Editing a nanobody against an archaeal DUF1802 family protein

The surface that the starting nanobody covered on this archaeal DUF1802 family protein was mostly helical, running from a glutamate across a hydrophobic patch to a pair of lysines, with a strand and a loop alongside. Every binding verdict here was computed from the interface of a predicted structure, and nothing was measured.

Target sequence: MKNEALLPIWIEAANAVKKIAVNAVIIRDEPGDLRLKNQRGRPFCQVRIQRSHVGVYFLPIYYHPHLLLPEIKPALHGKTTLRFNQKNKSLVEFIAPQVNKILTVMDLY

Starting nanobody: QWQLVESGGGLVQAGGSLRLSCTASGFTFRILAMGWYRQTAGNEREWVAWISRGGSTNYADSVKGRFTISRDNAKNTVYLQMNSLKPEDTAVYYCAAAVYSRVTRLYGQYWGQGTPVTVSS

Computed backbone of the complex, before any changes:
Amino acid sequence: MKNEALLPIWIEAANAVKKIAVNAVIIRDEPGDLRLKNQRGRPFCQVRIQRSHVGVYFLPIYYHPHLLLPEIKPALHGKTTLRFNQKNKSLVEFIAPQVNKILTVMDLY
Amino acid sequence: QWQLVESGGGLVQAGGSLRLSCTASGFTFRILAMGWYRQTAGNEREWVAWISRGGSTNYADSVKGRFTISRDNAKNTVYLQMNSLKPEDTAVYYCAAAVYSRVTRLYGQYWGQGTPVTVSS
């Protein structure tokens, strides 16, 4: 794990994903690294500690960008990755509703 | 009922040493990693050191070479050996634990009450 100071942020994000995406298939679940696939074997979500942020990656947003919540958009980097650090950690509260919104398309690809 | 109990803080002259300890007890959860954070008045908690269940260690740049984290698995205790202390190391030091519940399959994090360390010049 590259930056253990981010562990509190990671725990909140990973727990939010796990509580909502109960039917996703866990392929890695260790401190600082959560990786999920859908029931069809395609990547769904990753929650990972990086050097300077916690990255939350949602493959479904690539195919359905309109599902991205306006409230979480300030954390967006690129097309599918949300980045959280000490400056924007309050946005982590929107991860659960974000996951809930993408569940309806989880297995379409 | 879980507890994280820190000890070993106090007043020490610059250049001196202190050894902090933290004992975890009463956890029904798996302890994945333990570590130390510190906080000065008016600032956010700063990460200091971390040790995983497998014994892998990491340190903040500001303490590398001066501080050593270690673990006694039999006692469920972690230690922070602080050498070559400087006045800027003055802070309240908090033990922290990352845990995993097999029942809920969720992570948790817990903090001790903190132990004050003062380094006088």

Numbering is sequential along each chain and follows no antibody scheme. Each mutant was made from, and compared with, the best design so far, called the incumbent.

1. Y107L changed a CDR3 tyrosine that lay against the target's Trp10, Ile11, Asp29 and Pro31, hydrogen bonding to Asp29 and, through its backbone, to Asn15. The mutant ranked far worse. It could not be placed reliably on the target, which suggested that leucine replaced neither the broad ring nor its polar tip.

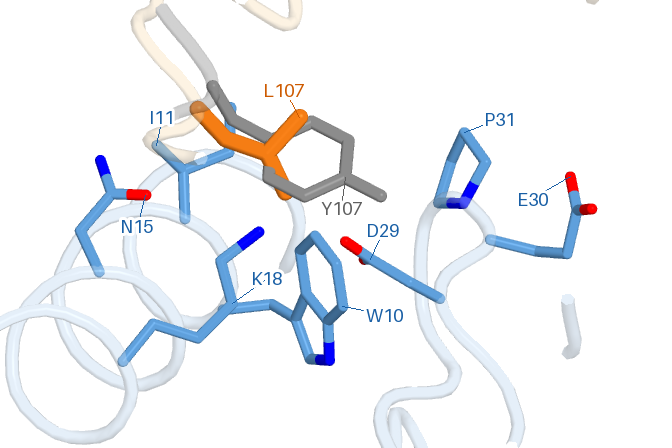
Y107L, with the old side chain gray, the new one orange and target residues, including Trp10, Ile11 and Asp29, blue. In every panel, a dashed line is a polar contact in that particular model; the description keeps to bonds found in a majority of the models.

2. Y107F removed only the hydroxyl, the group able to bond with target Asp29. Predicted binding was weaker. Phenylalanine kept the target's Trp10, Ile11 and Pro31 and the backbone bond to Asn15 but lost Asp29, so the hydroxyl probably added something beyond the ring's packing.

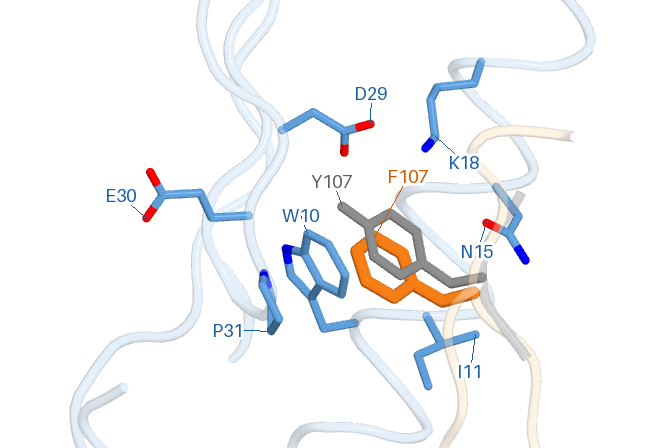
Y107F beside target Trp10, Asp29 and Pro31.

3. Y107K put a flexible, positive side chain where the tyrosine met target Trp10, Ile11 and Asp29. This mutant was predicted to bind far more weakly. No dependable pose emerged, and any attraction to Asp29 apparently could not make up for the missing ring.

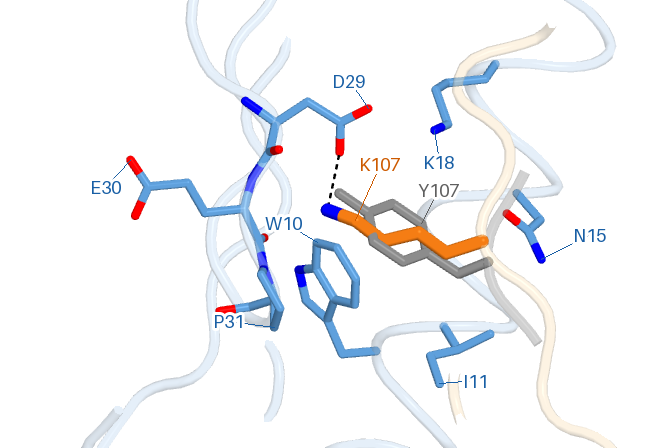
Y107K among target Trp10, Ile11 and Asp29.

4. L106E replaced the neighboring CDR3 leucine, which rested on the target's Asn15 and Lys19. It ranked far worse, with no trustworthy model of the complex. Glutamate beside lysine can look attractive, but much of a lysine is hydrocarbon, and the leucine may have been using that nonpolar stretch.

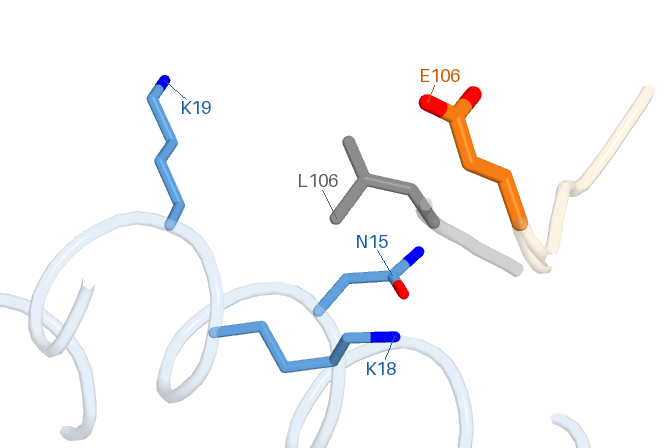
L106E next to target Asn15, Lys18 and Lys19.

5. R105E reversed the charge of a CDR3 residue whose backbone hydrogen bonded to target Lys18. The ranking was essentially unchanged, and the starting design remained the incumbent. Glutamate made the same bond, presumably because a main-chain contact depends little on the side chain.

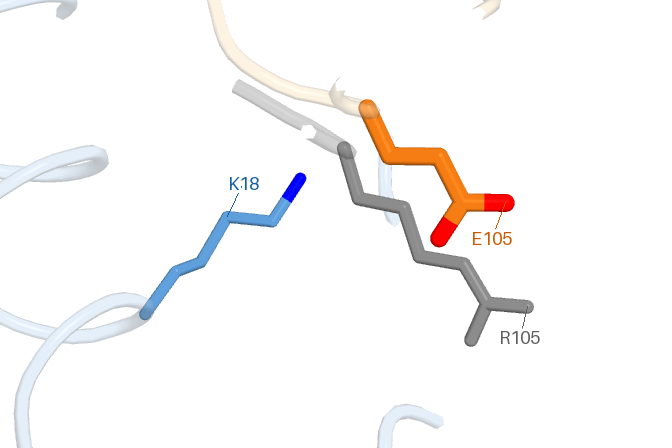
R105E with target Lys18.

6. A98I enlarged a CDR3 alanine that touched the target's Leu7. The mutant ranked better and became the incumbent. Ile98 was modelled against target Ile11 instead, and the larger branched side chain probably filled more of the space over this hydrophobic part of the helix.

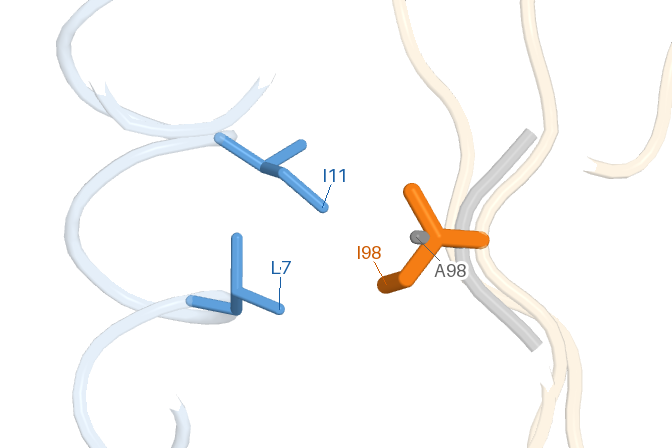
A98I beside target Leu7 and Ile11.

7. N58D altered a CDR2 asparagine that only grazed target Glu4. Predicted binding stayed about level, and the edit was not kept. Asp58 brought a like charge near Glu4, while the binder's Trp50 lost a hydrogen bond to the Glu4 backbone and its Leu106 lost contact with target Lys18. These changes did not explain the neutral result.

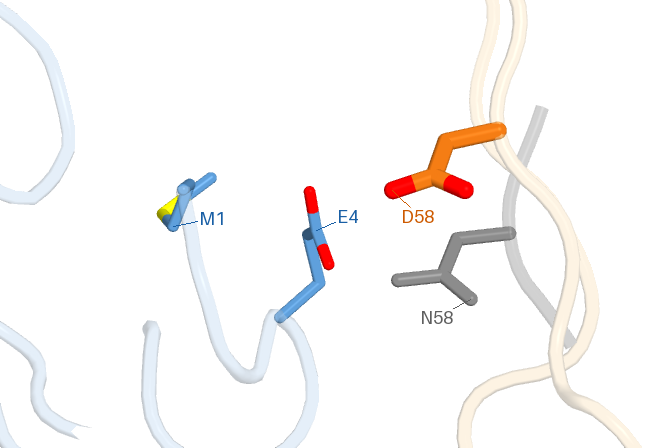
N58D near target Met1 and Glu4.

8. Y107S shrank the tyrosine spanning the target's Trp10, Ile11, Asp29 and Pro31. Predicted binding was much weaker, and the pose was uncertain. Serine has a hydroxyl too, but it was probably too short to reach Asp29 or cover the hydrophobic residues.

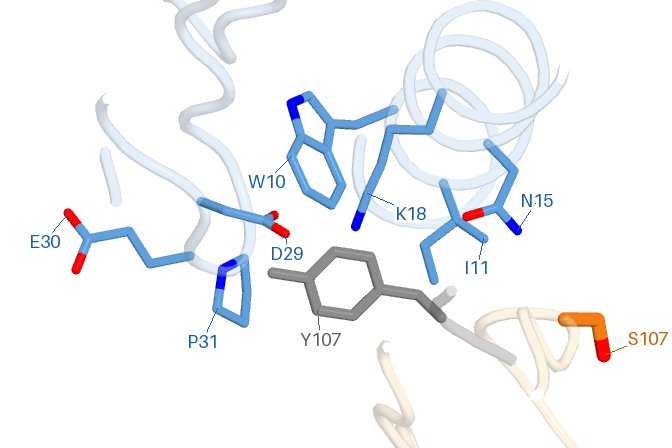
Y107S laid onto the incumbent's pose, with target Trp10, Ile11 and Asp29.

9. M34I+I98D+R105G changed a CDR1 methionine with no consistent target contact, the isoleucine on target Ile11 and the arginine whose backbone bonded to target Lys18. The combination ranked far worse and gave no reliable complex. A carboxylate on the hydrophobic patch was a plausible cause, as was a loop loosened by glycine, but this mutant could not separate the edits.

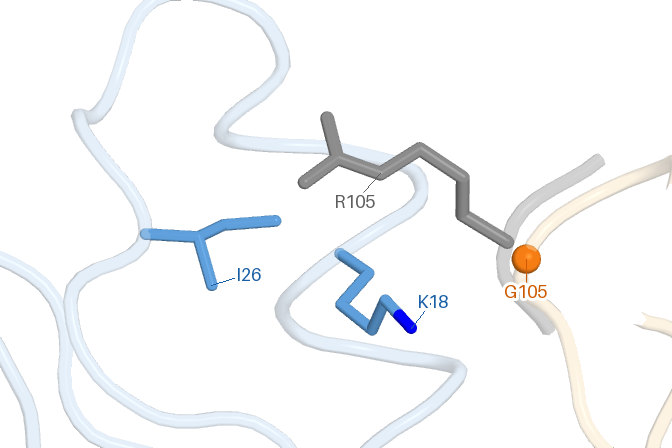
The R105G edit with target Lys18 and Ile26.

10. L106T shortened the leucine that, in this incumbent, contacted target Asn15, Lys18 and Lys19. The mutant was predicted to bind more weakly. Threonine held on to Asn15 and Lys19 but not Lys18, consistent with a site that rewards a longer nonpolar side chain.

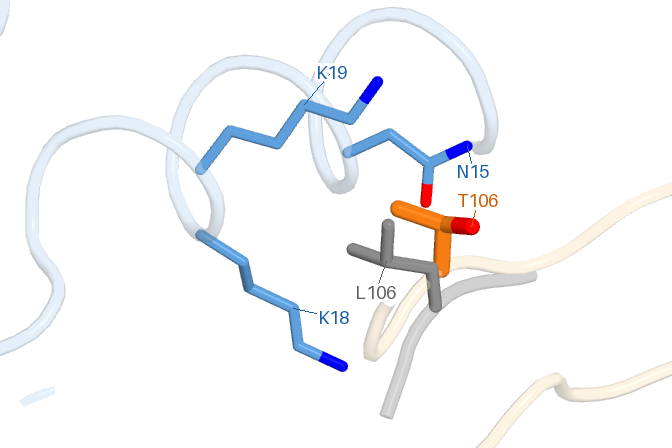
L106T against target Asn15, Lys18 and Lys19.

11. Q109L replaced a CDR3 glutamine lying on the target's Pro8. Predicted binding was stronger, so Leu109 joined Ile98 in the incumbent. Leucine kept Pro8 and also reached target Ile11, and it likely suited these two nonpolar residues better than an amide had.

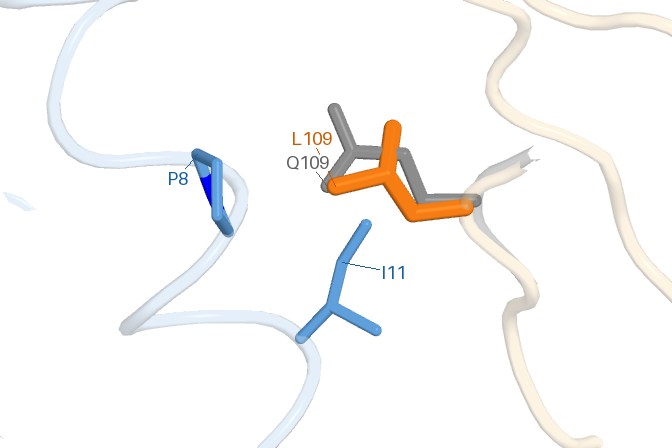
Q109L beside target Pro8 and Ile11.

12. I98D put an acid in place of the isoleucine, which now sat against target Leu7. The mutant ranked far worse, with no convincing placement. Stripping water from a carboxylate to set it on a hydrophobic patch was probably too costly. This edit alone could have accounted for the outcome of mutant 9.

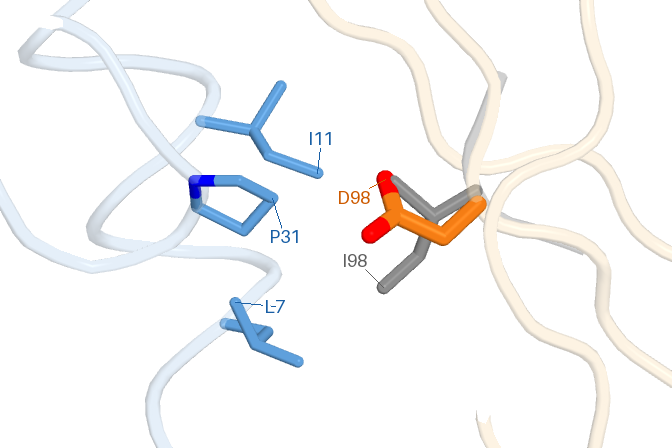
I98D laid onto the incumbent's pose, with target Leu7, Ile11 and Pro31.

13. W50R+R105I+Y107D changed the CDR2 tryptophan on target Glu4 and Leu7, the arginine bonded to target Lys18, and the tyrosine, whose contacts now included target Glu30. Predicted binding was far weaker, and no pose could be trusted. Trading two aromatic residues for charged ones probably removed much of the packing, though each edit's share was unknown.

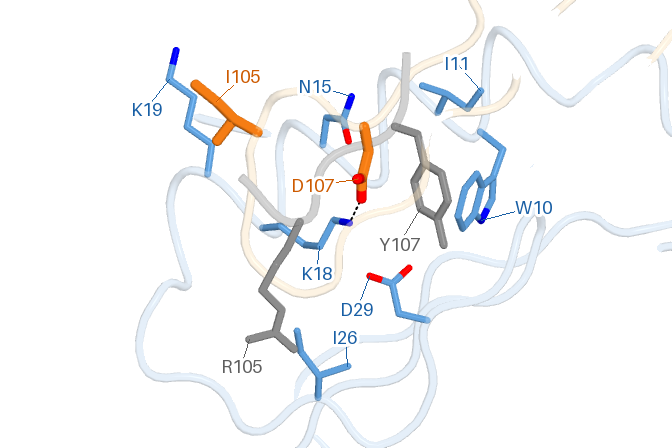
Y107D and R105I with target Trp10, Lys18 and Asp29.

14. Y107Q replaced the tyrosine that covered target Trp10, Ile11 and Asp29 through Pro31 and bonded to Asn15, Asp29 and the Glu30 backbone. It ranked worse. Glutamine retained the Asn15 and Asp29 bonds but packed only against Trp10. Like phenylalanine, it seemed to do part of the tyrosine's job, in this case mainly the polar part.

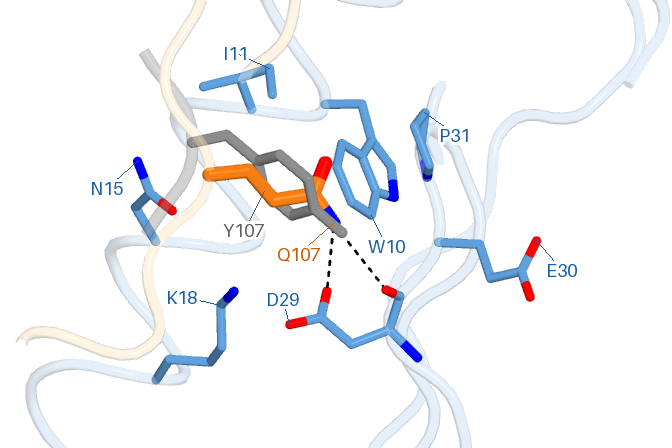
Y107Q among target Trp10, Asn15 and Asp29.

15. R30S trimmed a CDR1 arginine that had no lasting contact with the target. The mutant ranked about the same and was not carried forward. Serine also stayed clear of the target, which probably explained the tolerance. Elsewhere, the binder's framework Tyr37 picked up a contact with target Pro8.

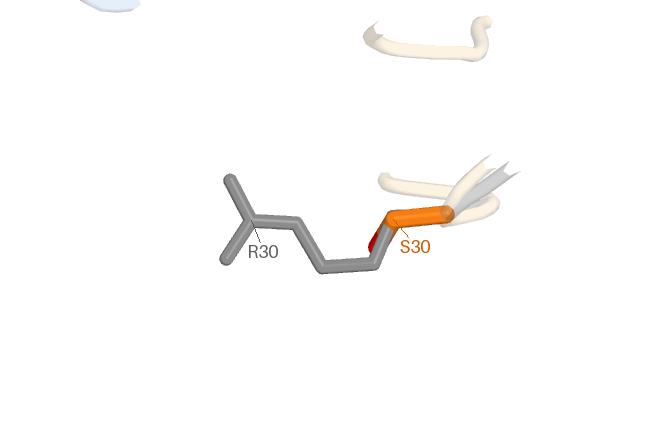
R30S, with no target residue near enough to draw.

16. N58D came up again, this time with the asparagine hydrogen bonded to target Glu4. Predicted binding was weaker. Aspartate lay against Glu4, acid beside acid, and binder Tyr37 gained a contact with target Pro8. The difference from mutant 7 may have been that repulsion now replaced a hydrogen bond, where earlier there had been only a glancing contact.

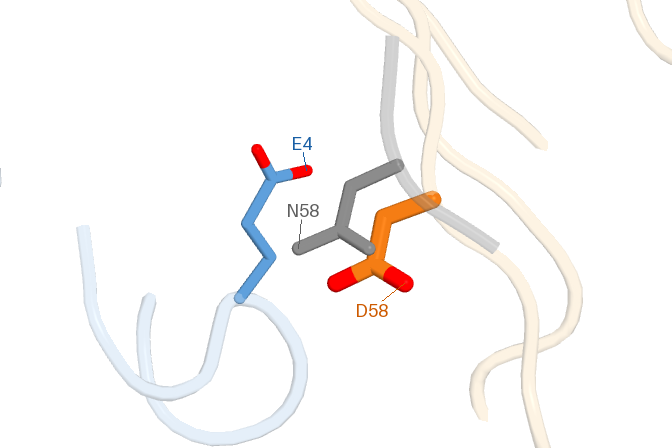
N58D beside target Glu4.

17. R53S+N58G+V99T changed that same Glu4-bonded asparagine along with Arg53 in CDR2 and Val99 in CDR3, neither of which touched the target consistently. The mutant was predicted to bind more tightly, and all three edits entered the incumbent. None of the new residues made a stable target contact, so the contacts did not explain the gain, and no single edit could be credited.

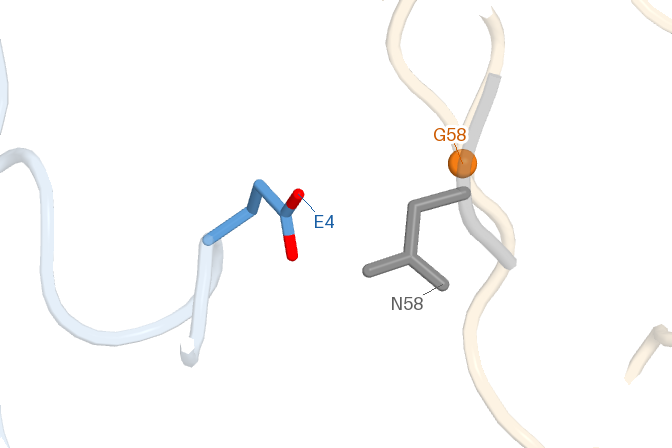
The N58G edit with target Glu4.

18. Y107E placed an acid where the tyrosine lay on target Trp10, Ile11 and Pro31 and bonded to Asn15, Asp29 and the backbones of Asp29 and Glu30. The mutant ranked far worse and had no reliable pose. Similarly shaped glutamine had cost less in an earlier incumbent, which pointed to repulsion from the two target acids.

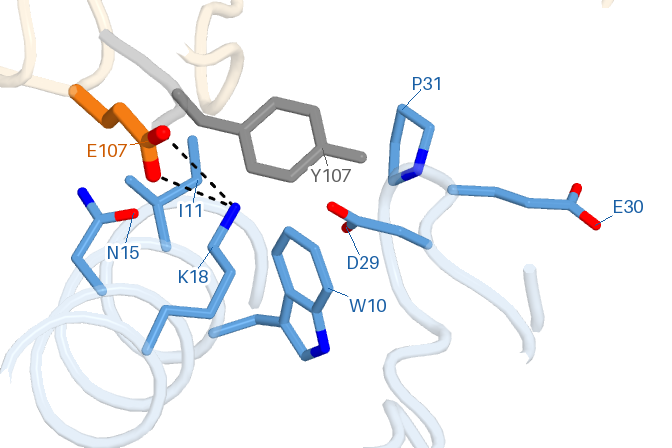
Y107E near target Trp10, Asp29 and Glu30.

19. I98D+R105G+Y107F altered the isoleucine on target Leu7 and Ile11, the arginine bonded to target Lys18 and the tyrosine bonded to target Asp29. Predicted binding was much weaker, and the complex could not be modelled with confidence. I98D and Y107F had each been unfavorable alone, so both likely contributed, while the effect of R105G was never isolated.

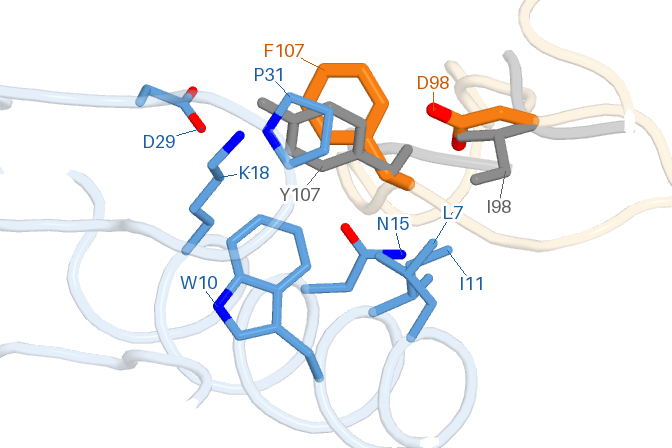
Y107F and I98D laid onto the incumbent's pose, with target Leu7, Ile11 and Asp29.

The best design overall was mutant 17, carrying R53S+N58G+A98I+V99T+Q109L. It ranked far better than the starting nanobody, and its interface was predicted with confidence.

Final sequence: QWQLVESGGGLVQAGGSLRLSCTASGFTFRILAMGWYRQTAGNEREWVAWISSGGSTGYADSVKGRFTISRDNAKNTVYLQMNSLKPEDTAVYYCAAITYSRVTRLYGLYWGQGTPVTVSS

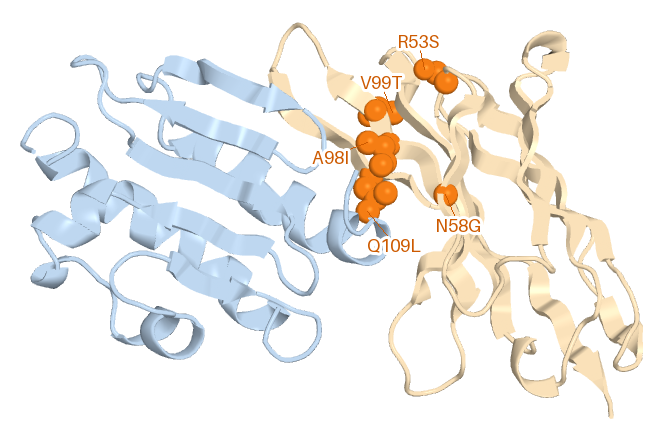
The final complex, with the target pale blue, the binder pale orange and side chains that differ from the start as orange spheres.

For this target, the predictions favored an interface carried by CDR3, with tyrosine at binder position 107. Its ring covered the target's Trp10, Ile11 and Pro31 while its polar tip reached Asp29, and every substitute tried ranked worse. They also favored sizable nonpolar side chains around it: Ile98 on target Leu7 and Ile11, Leu109 on target Pro8, and Leu106 along target Asn15, Lys18 and Lys19. Binder position 105 worked through its backbone and tolerated a charge reversal.

Outside CDR3, the final model had the binder's Tyr37, Trp47 and Trp50 over the target stretch from Glu4 to Pro8, its Leu32 on target Pro31, and its Glu44 in a salt bridge with target Lys89. None of these was edited alone, so their preferences remained open. The predictions argued against acids at binder positions 98, 106 and 107, against giving up either the ring or the hydroxyl of Tyr107, and, less consistently, against aspartate at position 58 beside the target's Glu4.